Biochemist: The target is a bacterial protein containing a barstar (barnase inhibitor) domain. Its sequence is: MTQNNFPERTLTIDGTRIQSIESFYAEINRVFMAKEDWKLGVSLDALDDMLYGGYGAAQGNAPVKLLWLNAEHSRTKLGIAATRAHYLDKLARPETFNHQHWLGVLHALEAGDGPTYFEQICQVFASHPRFTLELA

The starting design is an 82-residue minibinder: MTKKEVLQKIAEIHRGDNLSREQREEFKRLVDEAMRGDRDAARAVFKANGIKIESLADAGLAGHRLQRWLEASPEEAEKMRQ

Modelled complex:
């Protein structure tokens, strides 16, 4: 689809429901995957795949505005502390996760050079021109 | 690629993070190829690489399909070849 514009769709996630990385994906699954018989895994790679692969509510060619209500609450909950805990959890399981990778991102975070998980979510959406993330 | 090489490449990509678009497309192709093969061989390769079957959905749709295939009964797994 190249020349027939589809109307912009608005989808809404509620930042007050987002208390953790896990609950972010619960909210994403509630909004995007309601008509699917499966759920996204808890990862930024799964989120990116959905936005690129065009399934669930991401399906089709229409531009999508994702309205993130109460986003400042989510920014706080998905801030440095949550991001550190996430990396430490990966580092605790070197048999499953690439240890050198997770050490590197933890080091960058502690040095003030790495993004928080909230910022990483925003970066994923920014890499998909069909999707406009609006923080409210 | 041999079937074993396919499974090993899947494991290598899955252990990574922040996958490029090209890696995601390669992962999808490799999963399709792996699902034409032997489920026991796949389980063995993933175990050898420290990959829990339940983590495969973290790679998105292709990972979810692979997880379902590995967790399914033989009857259901055969249906997935349709």
């Amino acid at each position: 689809m190249t020349q027939n514009n589809f109307p912009e769709r608005t989808l809404t996630i509620d930042g007050t429901r987002i208390q953790s990385i896990e609950s972010f994906y619960a909210e994403i699954n509630r909004v995007f995957m309601a008509k699917e018989d499966w759920k996204l895994g808890v990862s930024l790679d799964a989120l990116d795949d959905m936005l690129y692969g065009g399934y669930g509510a991401a399906q089709g060619n229409a531009p999508v505005k994702l309205l993130w209500l109460n986003a400042e609450h989510s920014r706080t909950k998905l801030g440095i502390a949550a991001t550190r805990a996430h990396y430490l959890d990966k580092l605790a399981r070197p048999e499953t996760f690439n240890h050198q990778h997770w050490l590197g991102v933890l080091h960058a975070l502690e040095a003030g050079d790495g993004p928080t998980y909230f910022e990483q979510i925003c970066q994923v959406f920014a890499s998909h021109p069909r999707f406009t993330l609006e923080l409210a | 690629m041999t079937k074993k090489e396919v499974l090993q490449k899947i494991a290598e990509i899955h252990r990574g993070d922040n996958l490029s678009r090209e890696q995601r497309e390669e992962f999808k192709r490799l999963v399709d190829e792996a699902m034409r093969g032997d489920r026991d061989a796949a389980r063995a390769v993933f175990k050898a690489n420290g990959i829990k079957i339940e983590s495969l959905a973290d790679a998105g749709l292709a990972g979810h399909r692979l997880q379902r295939w590995l967790e399914a009964s033989p009857e259901e797994a055969e249906k997935m070849r349709q």

What is the site like?

Structural biologist: The target presents an acidic helical patch, Asp45, Asp48 and Asp49, flanked by aromatic Trp38, Tyr52, Tyr55 and Trp102, with a loop from Arg93 to Asn98 nearby. Every structure and binding outcome we discuss comes from computation rather than experiment.

Biochemist: Binder Leu61 rests against target Trp38 and Tyr55, and its backbone hydrogen-bonds to Asp49. How would you describe the impact of Leu61Tyr?

Structural biologist: Negligible, by prediction. Tyrosine keeps those contacts, suggesting that either large side chain suits this aromatic patch. Elsewhere, binder Lys28 loses its salt bridge. The starting design remains the current lead.

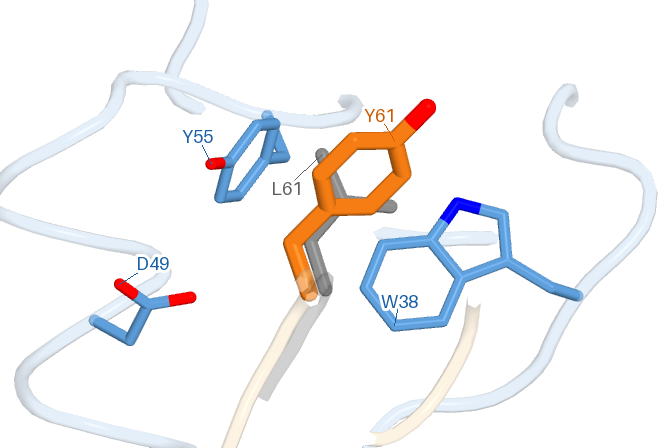
Leu61Tyr beside target Trp38, Asp49 and Tyr55, with the old side chain gray, the new one orange and target residues blue. Throughout, dashed lines are the polar contacts of just the one model drawn; the text goes by what most predictions agree on, which may be fewer bonds.

Biochemist: Binder Leu19 meets target Asp45 through packing and a backbone hydrogen bond, while binder Arg21 lies against target Tyr52. Is Leu19Asn/Arg21Val worth synthesizing for tighter binding?

Structural biologist: No, it is predicted to bind worse. No reliable bound arrangement emerges. Lost packing may contribute, but I can't separate the edits.

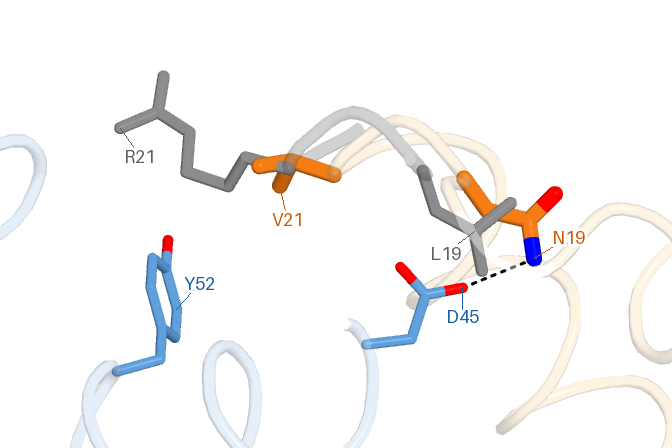
Leu19Asn/Arg21Val with target Asp45 and Tyr52.

Biochemist: Binder His64 leans on target Trp38. Does His64Met reduce affinity?

Structural biologist: Yes, predicted affinity falls sharply, and the candidate can't be placed with confidence. Perhaps the tryptophan needs a ring against it that flexible methionine can't imitate.

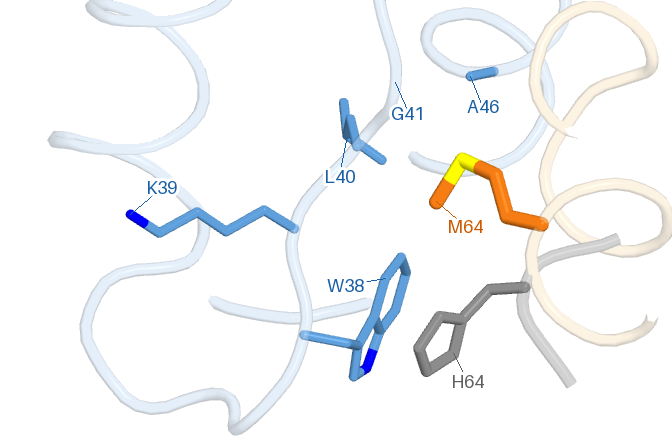
His64Met with target Trp38 and nearby residues.

Biochemist: Binder Lys28, in helix 2, forms a salt bridge with target Asp49. What impact does Lys28Tyr have?

Structural biologist: Little is expected. Tyrosine hydrogen-bonds to that aspartate instead, and binder Arg24 loses its bridge to target Asp45. Those charge pairs seem dispensable, but the current lead stays.

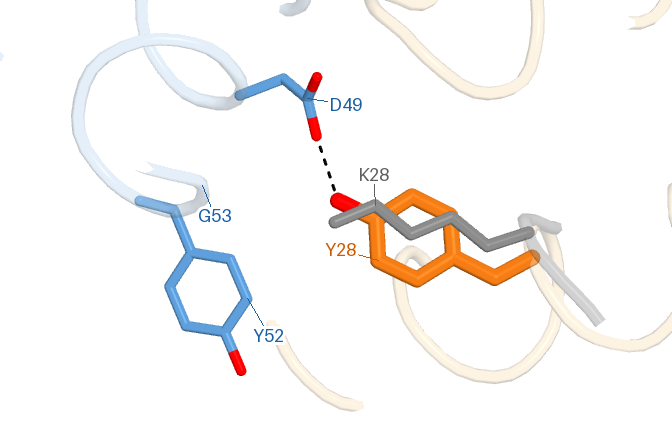
Lys28Tyr with target Asp49, Tyr52 and Gly53.

Biochemist: Back to Leu19, in the binder loop against target Asp45. Is Leu19Lys worth making?

Structural biologist: Probably not; modelled binding looks unchanged. A salt bridge to Asp45 replaces the packing and backbone bond, while binder Lys28 loses its bridge, apparently an even trade.

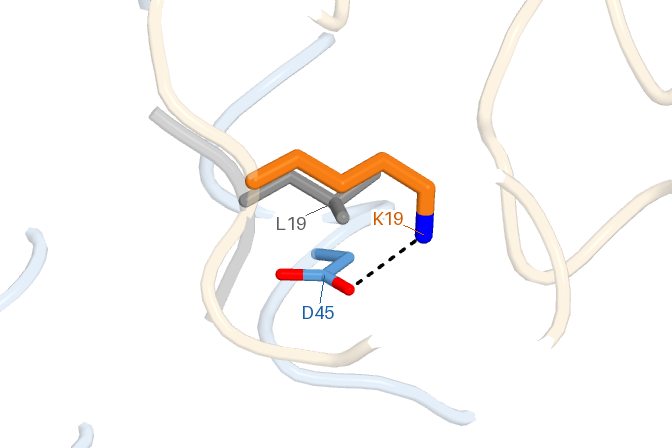
Leu19Lys with target Asp45.

Biochemist: Binder Asp17 touches target Trp102 and sits near the similarly charged Asp45. Does Asp17Val lower affinity?

Structural biologist: No, computed affinity stays about level, so the edit isn't kept. Valine removes the repulsion and contacts target His101 and Trp102, but the binder's Lys28 bridge disappears again. Relieving that repulsion seems insufficient alone.

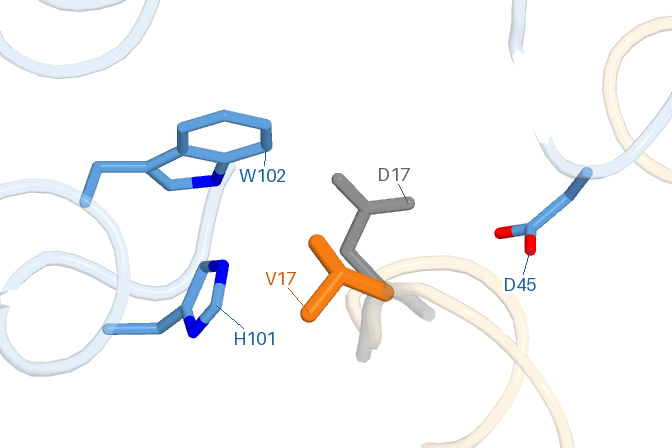
Asp17Val with target Asp45, His101 and Trp102.

Biochemist: Binder Ser55, in helix 4, has no consistent target contact. How does Ser55Glu affect binding?

Structural biologist: Very positively, in the prediction, making this the current lead. Glutamate forms a salt bridge with target Arg93, and the backbones of binder Asn49 and Gly50 gain hydrogen bonds to target Thr96 and Arg93, respectively. Securing that loop plausibly outweighs losing the binder's Lys28 bridge and bringing its Lys52 near the positive arginine.

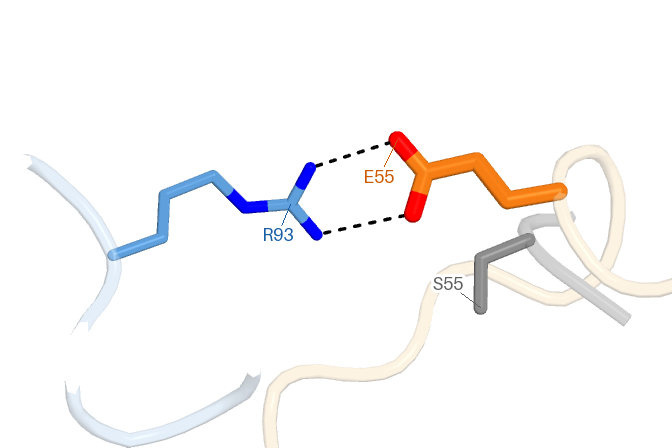
Ser55Glu with target Arg93.

Biochemist: Binder Gly16 grazes target Asp45, and binder Arg68 now pairs with target Asp37. Would you synthesize Gly16Arg/Arg68Asn?

Structural biologist: No, weaker binding is expected. The new arginine only brushes target His101 and Trp102, and the asparagine finds no lasting partner. Giving up a salt bridge for so little may explain it, though either edit could be responsible.

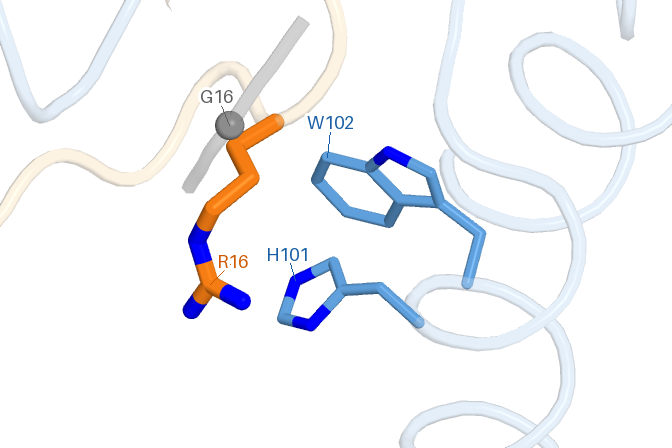
Gly16Arg with target His101 and Trp102.

Biochemist: Binder Arg24 forms salt bridges with target Asp45 and Asp48 and lies against Asp49. Does Arg24Ile reduce affinity?

Structural biologist: No, predicted affinity holds, and the current lead stands. Isoleucine scarcely reaches Asp49, so the contacts don't explain the tolerance. Perhaps those bridges only just repay the cost of stripping water from the charges.

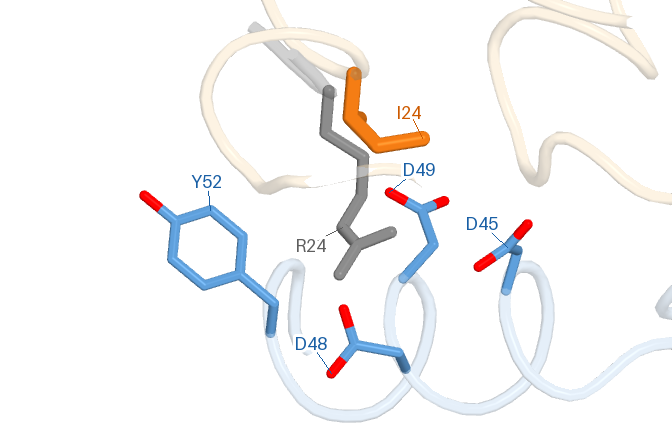
Arg24Ile with target Asp45, Asp48, Asp49 and Tyr52.

Biochemist: So binder Arg24 keeps its bridges. Binder Asp17, still near target Asp45, now hydrogen-bonds to target His101 and touches Trp102. What is the impact of Asp17Glu/Arg24His?

Structural biologist: Positive, as modelled, and both edits join the current lead. Glu17 lies along target His101 and Trp102 without the close approach to Asp45. His24 nestles against target Asp45 and Asp49 and hydrogen-bonds to Asp48. Less repulsion and a snugger fit may both help; neither edit gets sole credit.

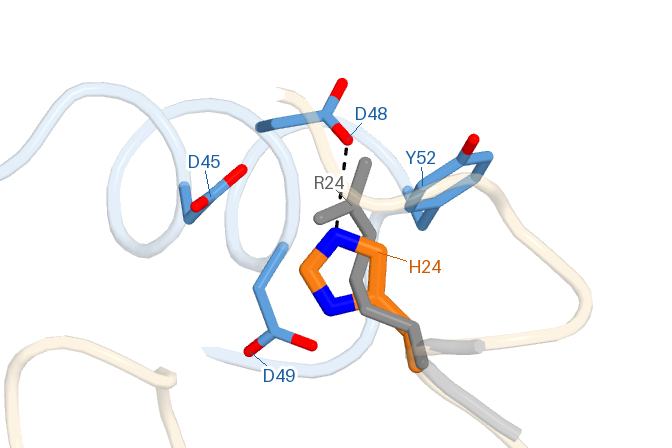
Arg24His with target Asp45, Asp48, Asp49 and Tyr52.

Biochemist: With that histidine touching all three target aspartates, is His24Asn worth synthesizing?

Structural biologist: No, it is computed to bind worse. Asparagine only skims target Asp49, although binder Arg15 gains bonds to the target loop and binder Lys28 regains its bridge. Histidine's fit seems useful in this background, even though arginine was replaceable earlier.

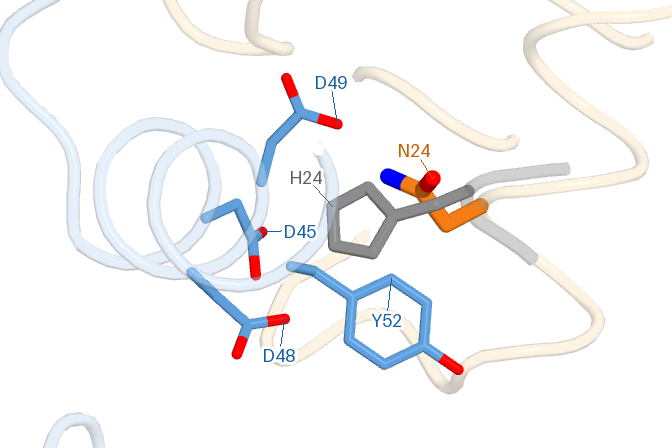
His24Asn with target Asp45, Asp48, Asp49 and Tyr52.

Biochemist: The backbone of binder Asn18 hydrogen-bonds to target Asp45. Does Asn18Trp cost affinity?

Structural biologist: Yes, a drop is predicted. Tryptophan reaches target Leu44, Gln123 and Val124, but the backbone bond is gone. Its bulk may shift the binder loop out of position.

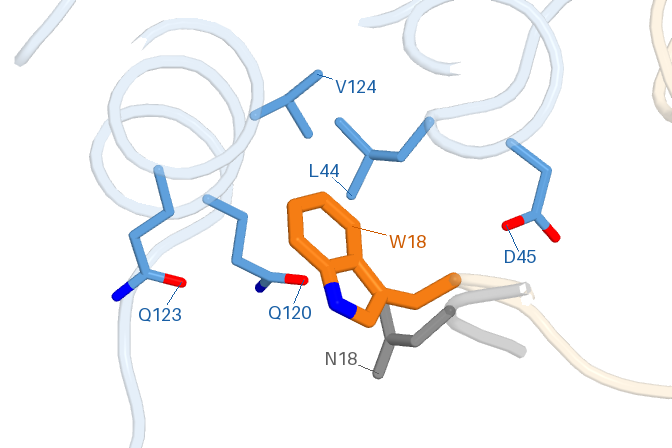
Asn18Trp with target Leu44, Asp45, Gln123 and Val124.

Biochemist: Binder Ala59, in helix 4, makes only glancing contact with target Asp49. How would you rate Ala59Lys?

Structural biologist: As a predicted gain, so it enters the current lead. Lysine lies against target Asp45 and forms a salt bridge, probably helped by its reach. Binder His14 and Arg15 also settle against target Phe97, with Arg15 bonding backbone to backbone with target Asn98.

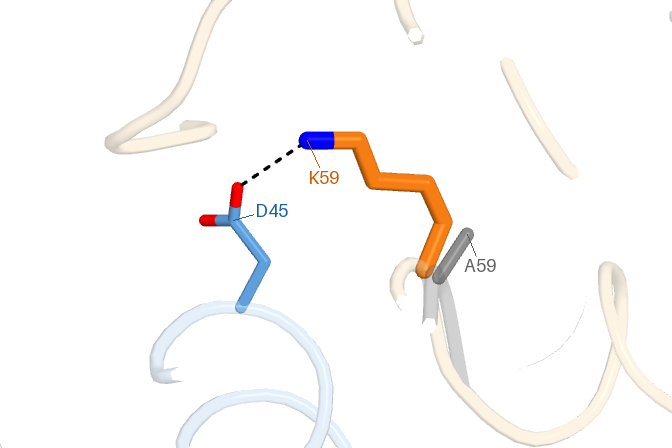
Ala59Lys with target Asp45.

Biochemist: Binder Ile51 brushes target Thr96, and binder Glu55 pairs with target Arg93. Is Ile51Arg/Glu55Lys worth making?

Structural biologist: No, binding is expected to weaken. Arg51 hydrogen-bonds to the Thr96 backbone, but Lys55 puts a positive charge beside Arg93. Binder His14 and Arg15 lose contacts, and its Glu17 approaches target Asp45. I suspect the charge reversal, though it isn't isolated here.

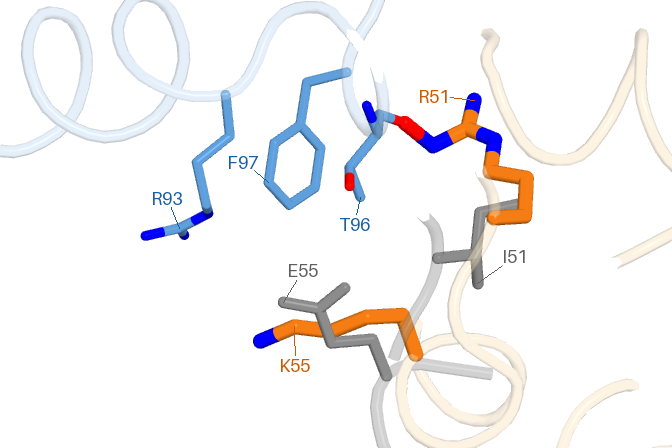
Ile51Arg/Glu55Lys with target Arg93, Thr96 and Phe97.

Biochemist: Binder Asn18 has its backbone bond to target Asp45, and binder Gly60 lightly contacts target Ala46, Asp49 and Tyr55. Does Asn18Val/Gly60Tyr reduce affinity?

Structural biologist: Yes, the predicted loss is large, with no trustworthy complex to inspect. Tyrosine may not fit where glycine sits, or valine may distort its own loop.

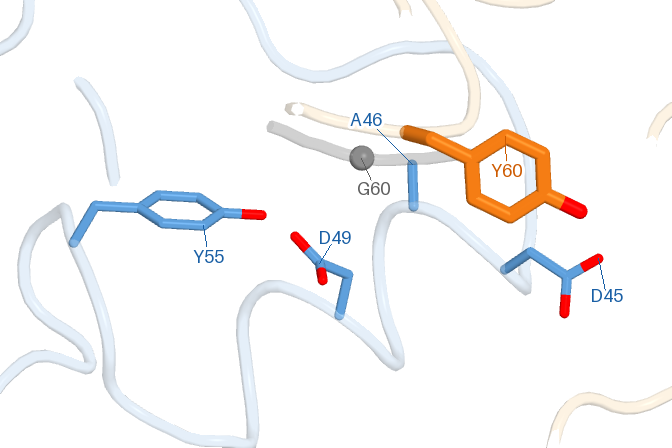
Gly60Tyr laid onto the earlier design's pose, with target Asp45, Ala46, Asp49 and Tyr55.

Biochemist: Binder Leu61, in helix 5, still meets target Trp38 and Tyr55, with its backbone bonded to Asp49. What impact does Leu61Pro have?

Structural biologist: A strongly negative one, as modelled. Proline keeps the aromatic contacts but loses the hydrogen bond, and new bridges from binder Arg21 to target Asp48 and Asp49 don't compensate. Unlike leucine or tyrosine, proline has no backbone NH to donate, which probably explains the difference.

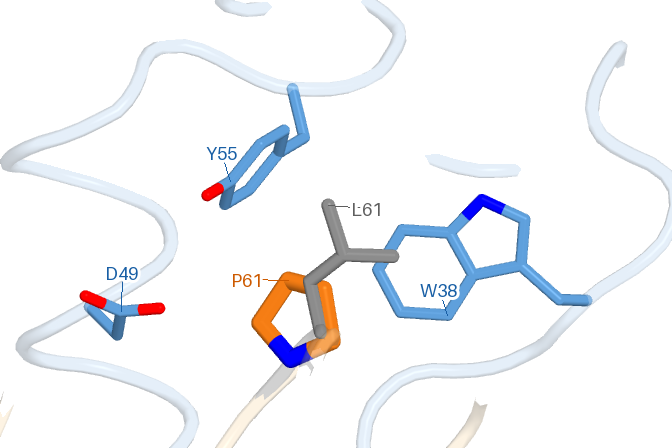
Leu61Pro with target Trp38, Asp49 and Tyr55.

Biochemist: Which candidate is best overall?

Structural biologist: Asp17Glu/Arg24His/Ser55Glu/Ala59Lys, which is predicted to bind far better than the start, with a confidently modelled interface. Its sequence is: MTKKEVLQKIAEIHRGENLSREQHEEFKRLVDEAMRGDRDAARAVFKANGIKIEELADKGLAGHRLQRWLEASPEEAEKMRQ

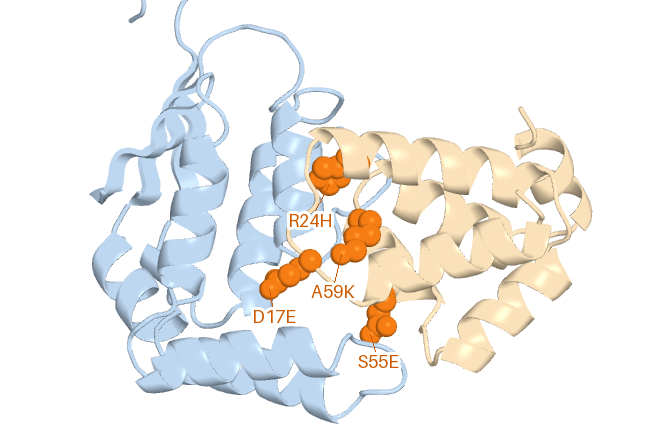
The final complex, with the target pale blue, the binder pale orange and side chains that differ from the start as orange spheres.

Biochemist: So what does this target want from a binder?

Structural biologist: The predictions favor complementary charges at positions that otherwise make little contact: glutamate at binder position 55 for target Arg93, and lysine at 59 for target Asp45. Both gains come with extra backbone hydrogen bonds to the target's Arg93 to Asn98 loop. They also favor histidine at binder position 24 against the acidic patch, together with glutamate at 17 along target His101 and Trp102.

Against target Trp38, they favor keeping binder His64 and a large residue at 61, leucine or tyrosine, whose backbone can bond to target Asp49. In the binder, they argue against proline at 61, methionine at 64, tryptophan at 18 and asparagine at 24. Paired edits caution, less directly, against a positive charge at 55, bulk at 60, and losing Arg21 or Arg68. A salt bridge alone promises little: adding one at 19 or removing those of Arg24 or Lys28 leaves predicted binding about the same.